# Editing a nanobody against a META domain-containing protein from Pedobacter chinensis

Target sequence: MTLSLLSCRKDKDDDKLNLYEGTWEMKSSVNGLNGVRTDYSSGNGNIIILSGSSYEIFSNHQPVTKGTFQIVQETSILTNAMKNRIIYDNSSDVRTFIEKKDNNLTLFIDAYDGPSTIYVKK

Starting nanobody (both chains are numbered sequentially, with no antibody scheme): EVQLVESGGGLVQAGGSLRLSCAASGSIISNQEMGWYRQAPGKQRVVVASIKNPDGTTYSNSVKGRFTISRDNAKNTVYLQMNSLKPEDTAVYYCWLLWGPVLFYWGQGTQVTVSS

This is the structural model for those sequences.
């Protein structure tokens, strides 16, 4: 029997990371308690950059924080379905889910009546 | 890095009051949305109150009229005044902050127990 260290470095977690890659600017936010939507004009400088496994966040054109992120699948209490969760290594991360549709990215917390934020790709 | 520390929980008799505090530290912008959610044993997380710059407060129907969220921007602290407490309000209460456009921060929570 051959004992070998089989390096499987080509596992495809990269597909999940590549899905969200881009520079994303805030388009709108929704207050979960009352459903009120707030829209933001283009050029507002509220941005998340996802590149590889790295993120950087800007508010009103100013850097806020940067670090690394992971994407894992977990069941959302809001949908009772498996969804992609983003985990930031520099925060006390409670369950934040991430969805992409066309050029829109949605981040929401996994809580009833929680807020959500919609971004558009730049 | 932002850090949130909740305090003010405890054991209280039904009909009583508690005031929760959430002190935020690090780089804090006073116009950021903050709020409270709670999780009761065996239940899901539910947002109960939020405060948004400059003057927007919002409450869940289960606490409206009994709870008041407020903040002291000079101290980067958010408060939840809880009056007319009921056993159904028993939960761990977490402060949260929407920092920048996307990040939700919360602390370790503070236990509120309301006895009948």
């Amino acid at each position: 029997m051959t004992l070998s260290l089989l390096s499987c470095r080509k596992d495809k977690d990269d597909d999940k990371l590549n899905l969200y890659e881009g520079t994303w600017e805030m388009k709108s936010s929704v207050n979960g308690l009352n459903g009120v939507r707030t829209d933001y004009s283009s050029g507002n400088g509220n941005i998340i950059i996802l590149s590889g496994s790295s993120y950087e966040i800007f508010s009103n054109h100013q850097p806020v924080t940067k670090g690394t992120f992971q994407i894992v699948q977990e069941t959302s209490i809001l949908t009772n379905a498996m969804k992609n969760r983003i985990i930031y290594d520099n925060s006390s991360d409670v369950r934040t889910f991430i969805e992409k549709k066309d050029n829109n990215l949605t981040l929401f917390i996994d809580a009833y009546d929680g807020p959500s934020t919609i971004y558009v790709k730049k | 890095e932002v850090q949130l520390v909740e305090s003010g929980g405890g054991l209280v008799q039904a009909g009583g009051s508690l005031r929760l505090s959430c002190a935020a530290s690090g780089s804090i912008i006073s116009n950021q949305e903050m709020g409270w959610y709670r999780q009761a044993p065996g239940k899901q997380r539910v947002v109960v109150a939020s405060i948004k710059n400059p003057d927007g407060t919002t409450y869940s129907n289960s606490v409206k009229g009994r709870f008041t969220i407020s903040r002291d921007n000079a101290k980067n602290t958010v408060y939840l005044q809880m009056n007319s407490l009921k056993p159904e309000d028993t939960a761990v209460y977490y402060c949260w902050l929407l920092w920048g456009p996307v990040l939700f921060y919360w602390g370790q929570g503070t236990q509120v127990t309301v006895s009948s």

All structures and changes in binding described here are computed predictions, and none has been checked by experiment.

## P101N

The binder's P101, in CDR3, rests against Y119 on a target strand. Replacing it with asparagine reduces predicted binding, so the starting design stays. N101 lies against the target's M26 instead, and the binder shifts its pose. A polar amide may be a poor substitute for the proline ring beside this aromatic residue.

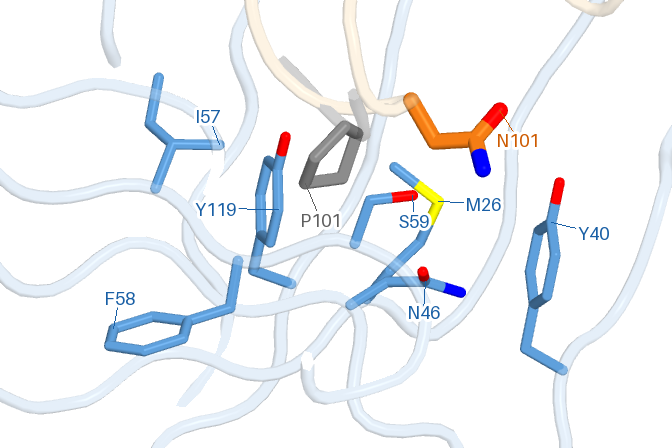
P101N near target M26 and Y119, with the old side chain gray, the new one orange and target residues blue. The close-ups each come from a single predicted structure, whose polar contacts are dashed; the description keeps to bonds found in a majority of the models.

## Y105F

This edit removes the hydroxyl from Y105, a CDR3 residue with no lasting contact to the target. Predicted binding is essentially unchanged, and the edit is dropped. F105 only grazes the target's V94, which suggests that the hydroxyl matters little here.

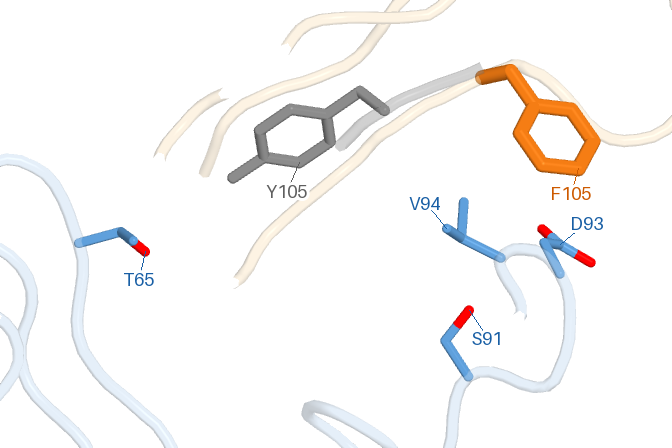
Y105F with target S91, D93 and V94.

## G100Y and L103N

In CDR3, G100 makes no consistent target contact, while L103 leans on the target's I57. With tyrosine and asparagine in their places, the mutant ranks about level with the starting design and is not kept.

Y100 packs against target M26 and N46. N103 lies against target L107 and hydrogen-bonds to its backbone and to T117. These gains may be offset by the cost of burying an amide where a leucine was, though the two effects cannot be separated.

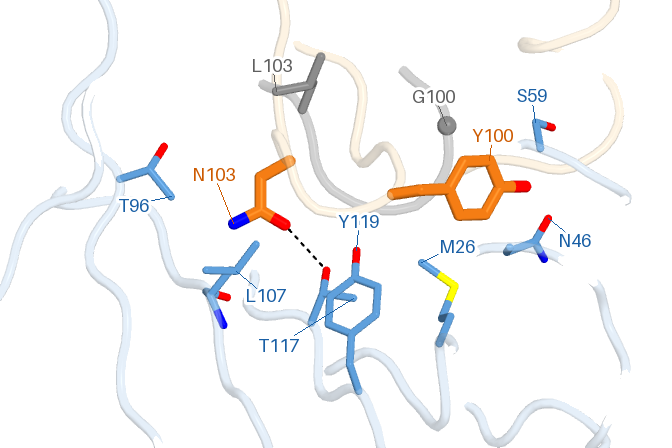
G100Y and L103N with target M26, N46, L107 and T117.

## P101G and F104G

Two CDR3 side chains are removed: P101, which touches target Y119, and F104, which touches target I109. Predicted binding stays much the same, and neither edit is carried forward.

The backbone of G101 now hydrogen-bonds to target T117 and Y119, whereas G104 merely brushes V94. The binder's Q32 and K52 also gain hydrogen bonds to target S59 and S29. New polar contacts plausibly make up for the lost aromatic packing.

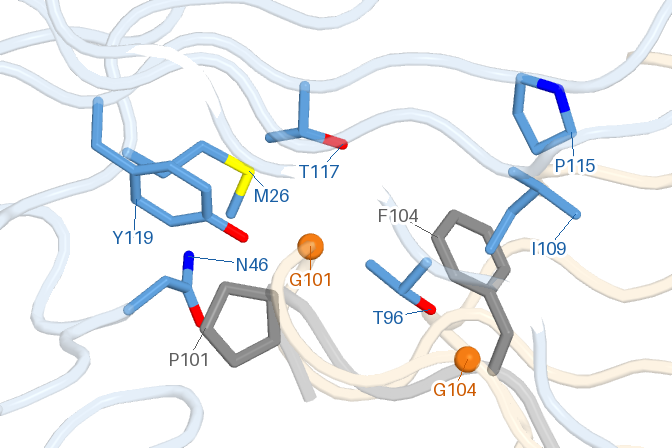
P101G and F104G with target I109, T117 and Y119.

## V102I

The binder's V102 sits in CDR3 against I48 and I57, both on target strands. Enlarging it to isoleucine leaves predicted binding about where it was, so valine stays. I102 still touches I57, while the contact with I48 passes to the binder's P101. The extra carbon seems to redistribute the packing without adding to it.

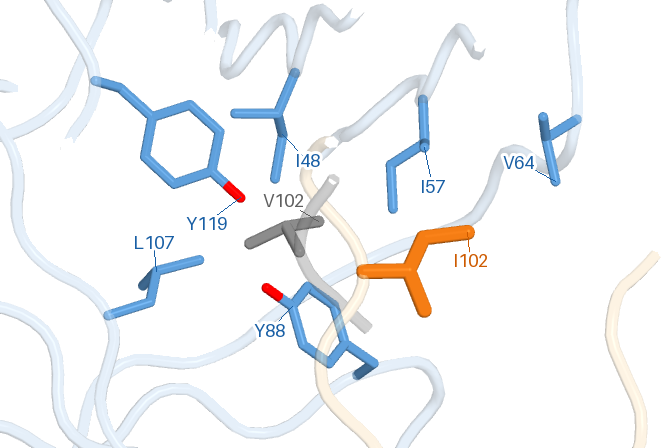
V102I with target I48 and I57.

## S50N and G100K

S50, in CDR2, hydrogen-bonds to the target's N31, and G100 in CDR3 has no stable partner. The mutant with asparagine and lysine at these positions ranks better and becomes the best design so far.

N50 keeps the bond to N31, and the binder's T58 adds another to the same residue. K100 only skims target I57 and S59. A fuller hydrogen-bond network around N31 could explain the gain, but neither edit is tested alone.

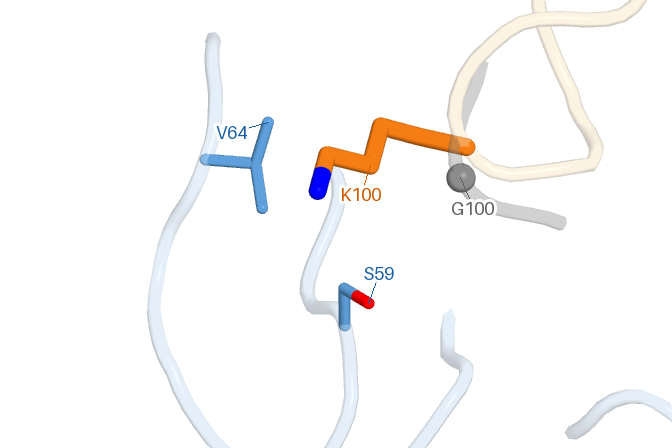
G100K with target S59 and V64.

## N50D and F104E

The binder's N50 bonds to target N31, and its F104 nestles among target T96, I109 and P115. Making both positions acidic sharply reduces predicted binding, and the mutant is discarded.

No reliable bound arrangement emerges, so there are no new contacts to interpret. On chemical grounds, glutamate would be costly to bury in the largely nonpolar site of F104, and aspartate cannot donate a side-chain hydrogen bond as asparagine does. Either or both could be responsible.

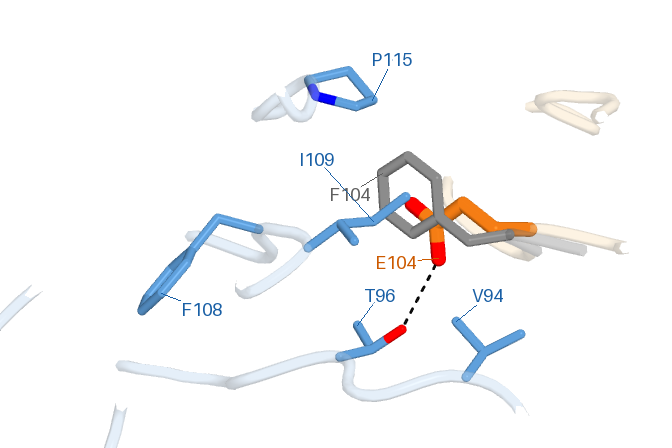
F104E with target T96, I109 and P115.

## P101G and V102A

In the best design so far, the backbone at binder P101 hydrogen-bonds to target T117 and Y119, and V102 packs against target L107 and Y119. Shrinking these CDR3 residues to glycine and alanine improves predicted binding, and both edits join S50N and G100K.

G101 preserves the backbone bonds, and A102 settles against target I57. Smaller, less constrained residues may let the loop fit the target's strands more comfortably. The credit belongs to the pair.

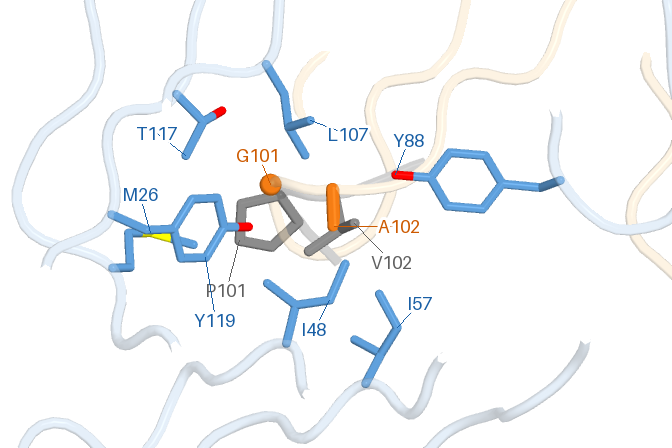
P101G and V102A with target I57, L107, T117 and Y119.

## F104G

The ring of binder F104 now contacts target T96, F108, I109 and P115. With glycine as the only edit, the mutant ranks worse and is set aside.

G104 makes only glancing contact with target D93 and V94. In the framework, R45 loses its salt bridge and hydrogen bond to target D110, although it also leaves the like-charged R95. The ring probably both fills a nonpolar site and steadies nearby contacts. In the earlier pairing with P101G, that loss may have been masked.

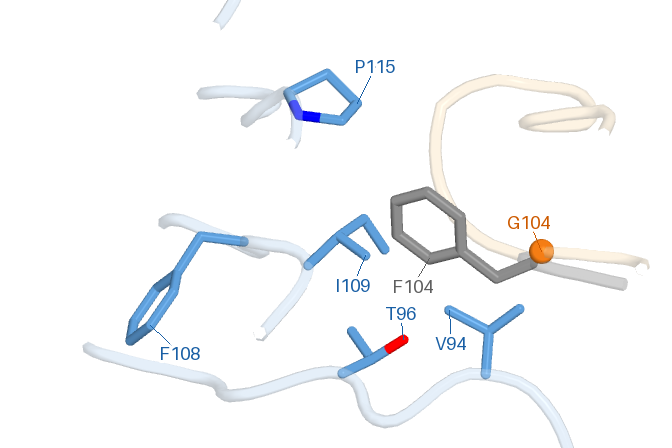
F104G with target T96, F108, I109 and P115.

## K100T and F104I

In CDR3, K100 rests on target S59, and F104 occupies its site between target T96, F108, I109 and P115. Threonine and isoleucine at these positions leave predicted binding roughly unchanged, and they are not adopted.

T100 touches target M26, N46 and S59, and its backbone bonds to Y119. I104 packs against target V94 and I109. Elsewhere the binder loses the R45 salt bridge to D110, the G101 bond to T117 and the E33 contact with P115. Gains and losses appear to balance, with isoleucine supplying some nonpolar packing that glycine cannot.

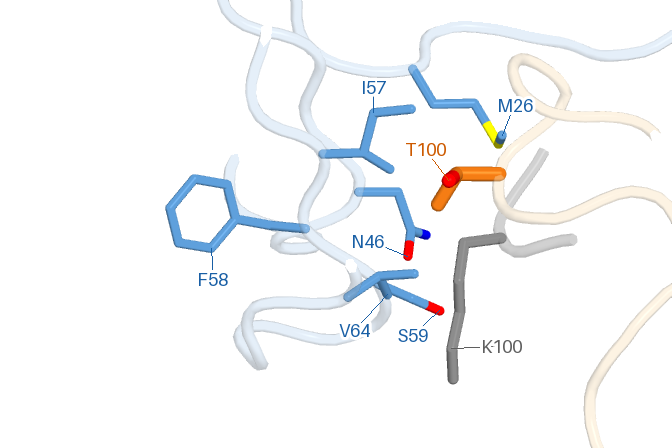
K100T with target M26, N46 and S59.

## N50S and F104A

N50 in CDR2 bonds to target N31 and touches L33, while F104 in CDR3 covers the patch around target I109. This mutant restores serine at 50 and trims 104 to alanine. It ranks about the same as the best design so far, which is retained.

S50 has only faint contact with N31 and L33, but A104 still packs against I109. The binder's K100 gains packing on target I57 and a hydrogen bond to S59. The contacts do not fully explain why so much trimming is tolerated, though even a methyl group on I109 may help.

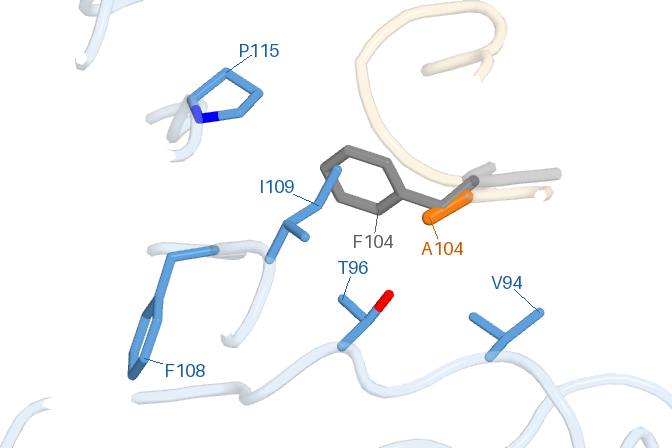
F104A with target T96, I109 and P115.

## W99Y and A102Y

W99 lies across target V64 and T65, and A102 touches target I57. When both CDR3 residues become tyrosine, predicted binding is reduced and the edits are rejected.

Y99 retains V64 but loses T65. Y102 reaches widely, packing against target M26, N46, I47, I57, F58 and Y119 and bonding to the backbone of I47 and F58. More contacts do not guarantee a better rank. The large ring may strain the loop, or the loss of tryptophan may outweigh what it adds.

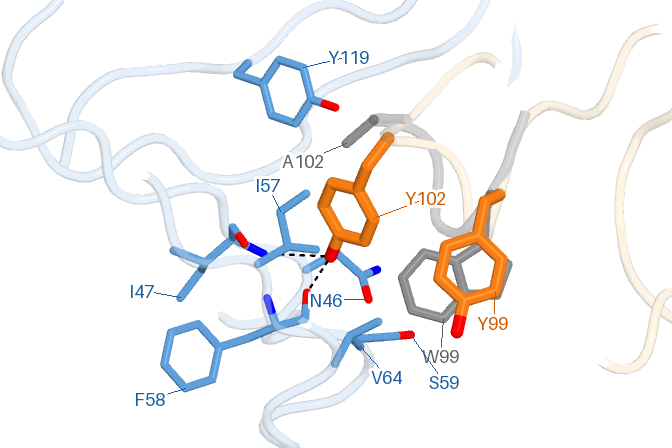
W99Y and A102Y with target N46, I47, I57, F58, V64 and Y119.

## L103M

The binder's L103, in CDR3, packs against I57 and Y88 on the target's strands. Methionine here improves predicted binding, and this mutant becomes the best design so far.

M103 keeps both partners and also reaches target Y55. Its longer, unbranched side chain probably adapts better to this hydrophobic surface. Nearby, binder A102 gains packing on I48 and a backbone bond to Y88, and F104 pairs its backbone with that of target R95. These changes seem to outweigh the lost contacts of binder Q44, L98 and W106 with target I77, P115 and D93, respectively.

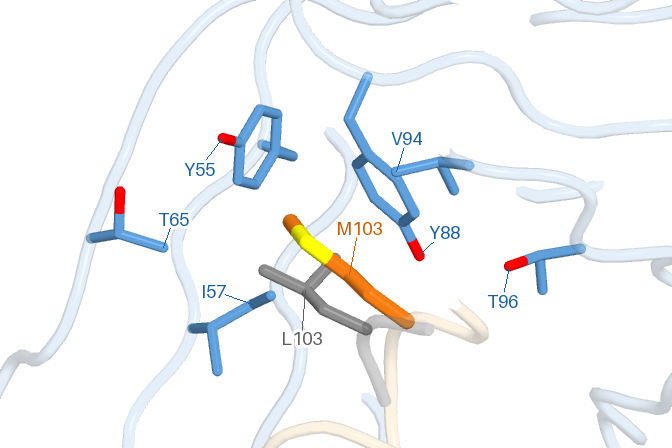
L103M with target Y55, I57 and Y88.

## W96M

W96, in CDR3, rests against P115 in a target loop. The methionine mutant ranks worse, so tryptophan remains.

M96 still touches P115, and binder Q44 regains packing on target I77. However, binder R45 loses its packing on I77 and A111, and N50 loses its bond to N31. A broad, rigid ring suits a proline surface and may also hold the binder in the orientation these other contacts need.

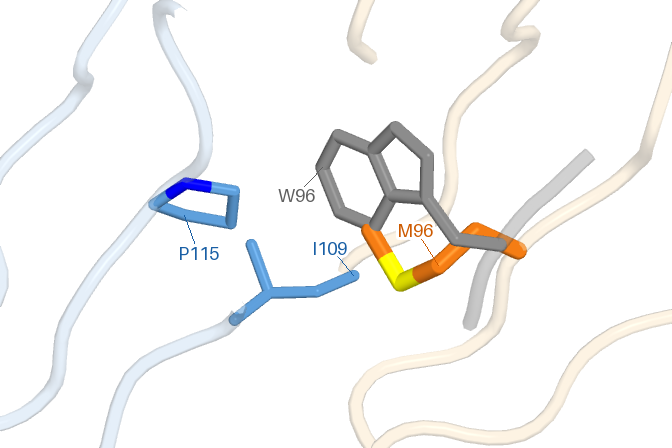
W96M with target I109 and P115.

## F104G alongside M103

With methionine beside it, binder F104 packs against target T96, F108, I109 and P115, and its backbone bonds to R95 and T96. Changing it to glycine greatly reduces predicted binding, and the edit is not kept.

G104 scarcely reaches V94, T96 and I109, and the backbone bonds disappear. Binder Q44 loses its bond to I77, and R45 its packing on I77 and A111. New contacts from binder L98 to P115 and W106 to V94 do not compensate. The larger penalty suggests that more of the interface now depends on position 104, and glycine's flexibility may add to the cost.

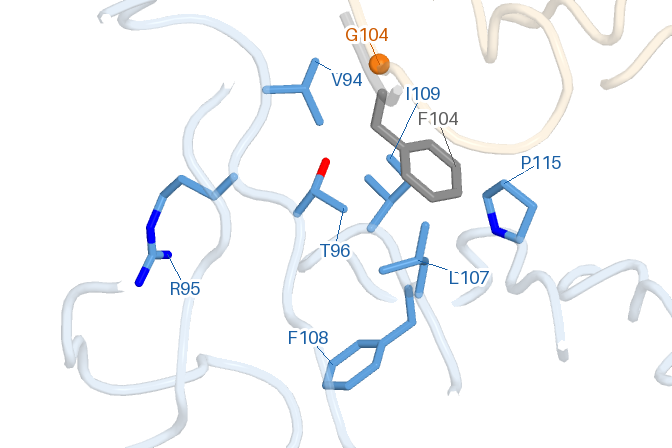
F104G with target R95, T96, F108, I109 and P115.

## K52D and W96M

K52 in CDR2 lightly touches target S29 and T38, and W96 in CDR3 sits on target P115. With aspartate and methionine in their places, the mutant ranks far worse and is discarded.

D52 finds no lasting partner, while M96 stays on P115. Binder N50 and T58 lose contacts with target N31, and R45 loses I77, although Y37, Q44 and F104 gain contacts with target A111, L78 and L107, respectively. Because W96M alone costs less, the charge reversal probably adds harm, perhaps by unsettling CDR2.

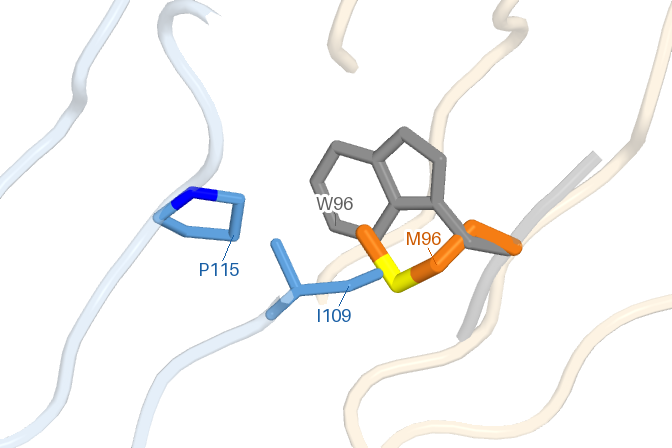
W96M, from the mutant that also carries K52D, with target I109 and P115.

## The final design

The best design overall carries S50N, G100K, P101G, V102A and L103M. It ranks far better than the starting nanobody, and its interface is predicted with confidence.

Final sequence: EVQLVESGGGLVQAGGSLRLSCAASGSIISNQEMGWYRQAPGKQRVVVANIKNPDGTTYSNSVKGRFTISRDNAKNTVYLQMNSLKPEDTAVYYCWLLWKGAMFYWGQGTQVTVSS

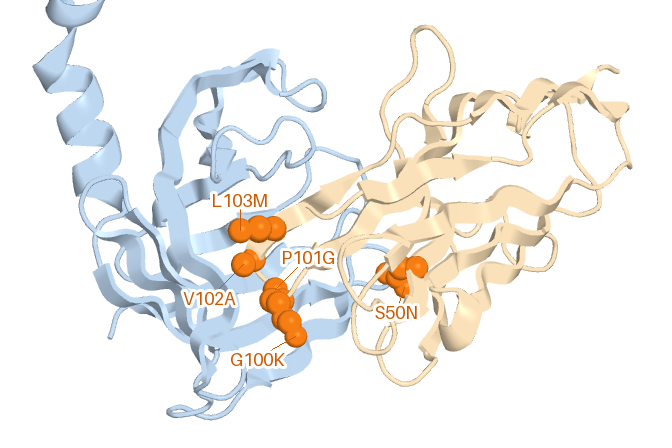
The final complex, with the target pale blue, the binder pale orange and the side chains that differ from the start as orange spheres.

## What this target wants from a binder

The predictions favor a CDR3 that combines nonpolar packing with backbone hydrogen bonds. Methionine at binder position 103 suits target Y55, I57 and Y88. Phenylalanine at 104 covers T96, F108, I109 and P115, although isoleucine and alanine are tolerated in paired edits. Tryptophan is preferred to methionine at 96, against P115, and W99 covers V64 and T65. Glycine at 101 and alanine at 102 are favored as a pair, with their backbones bonding to target T117, Y119 and Y88. Position 100 appears permissive.

In CDR2, the models favor a neutral hydrogen-bonding residue at 50, which works with T58 on target N31 and L33. Framework residues 44 to 47 hold the target's loops at I77 and D110 to D113, including the salt bridge from R45 to D110, but they are never edited and their best side chains remain untested.

The predictions argue against glycine at 104, methionine at 96 and asparagine at 101. They also disfavor acidic residues at 50, 52 and 104 and tyrosine at 99 and 102, though that evidence comes only from paired edits.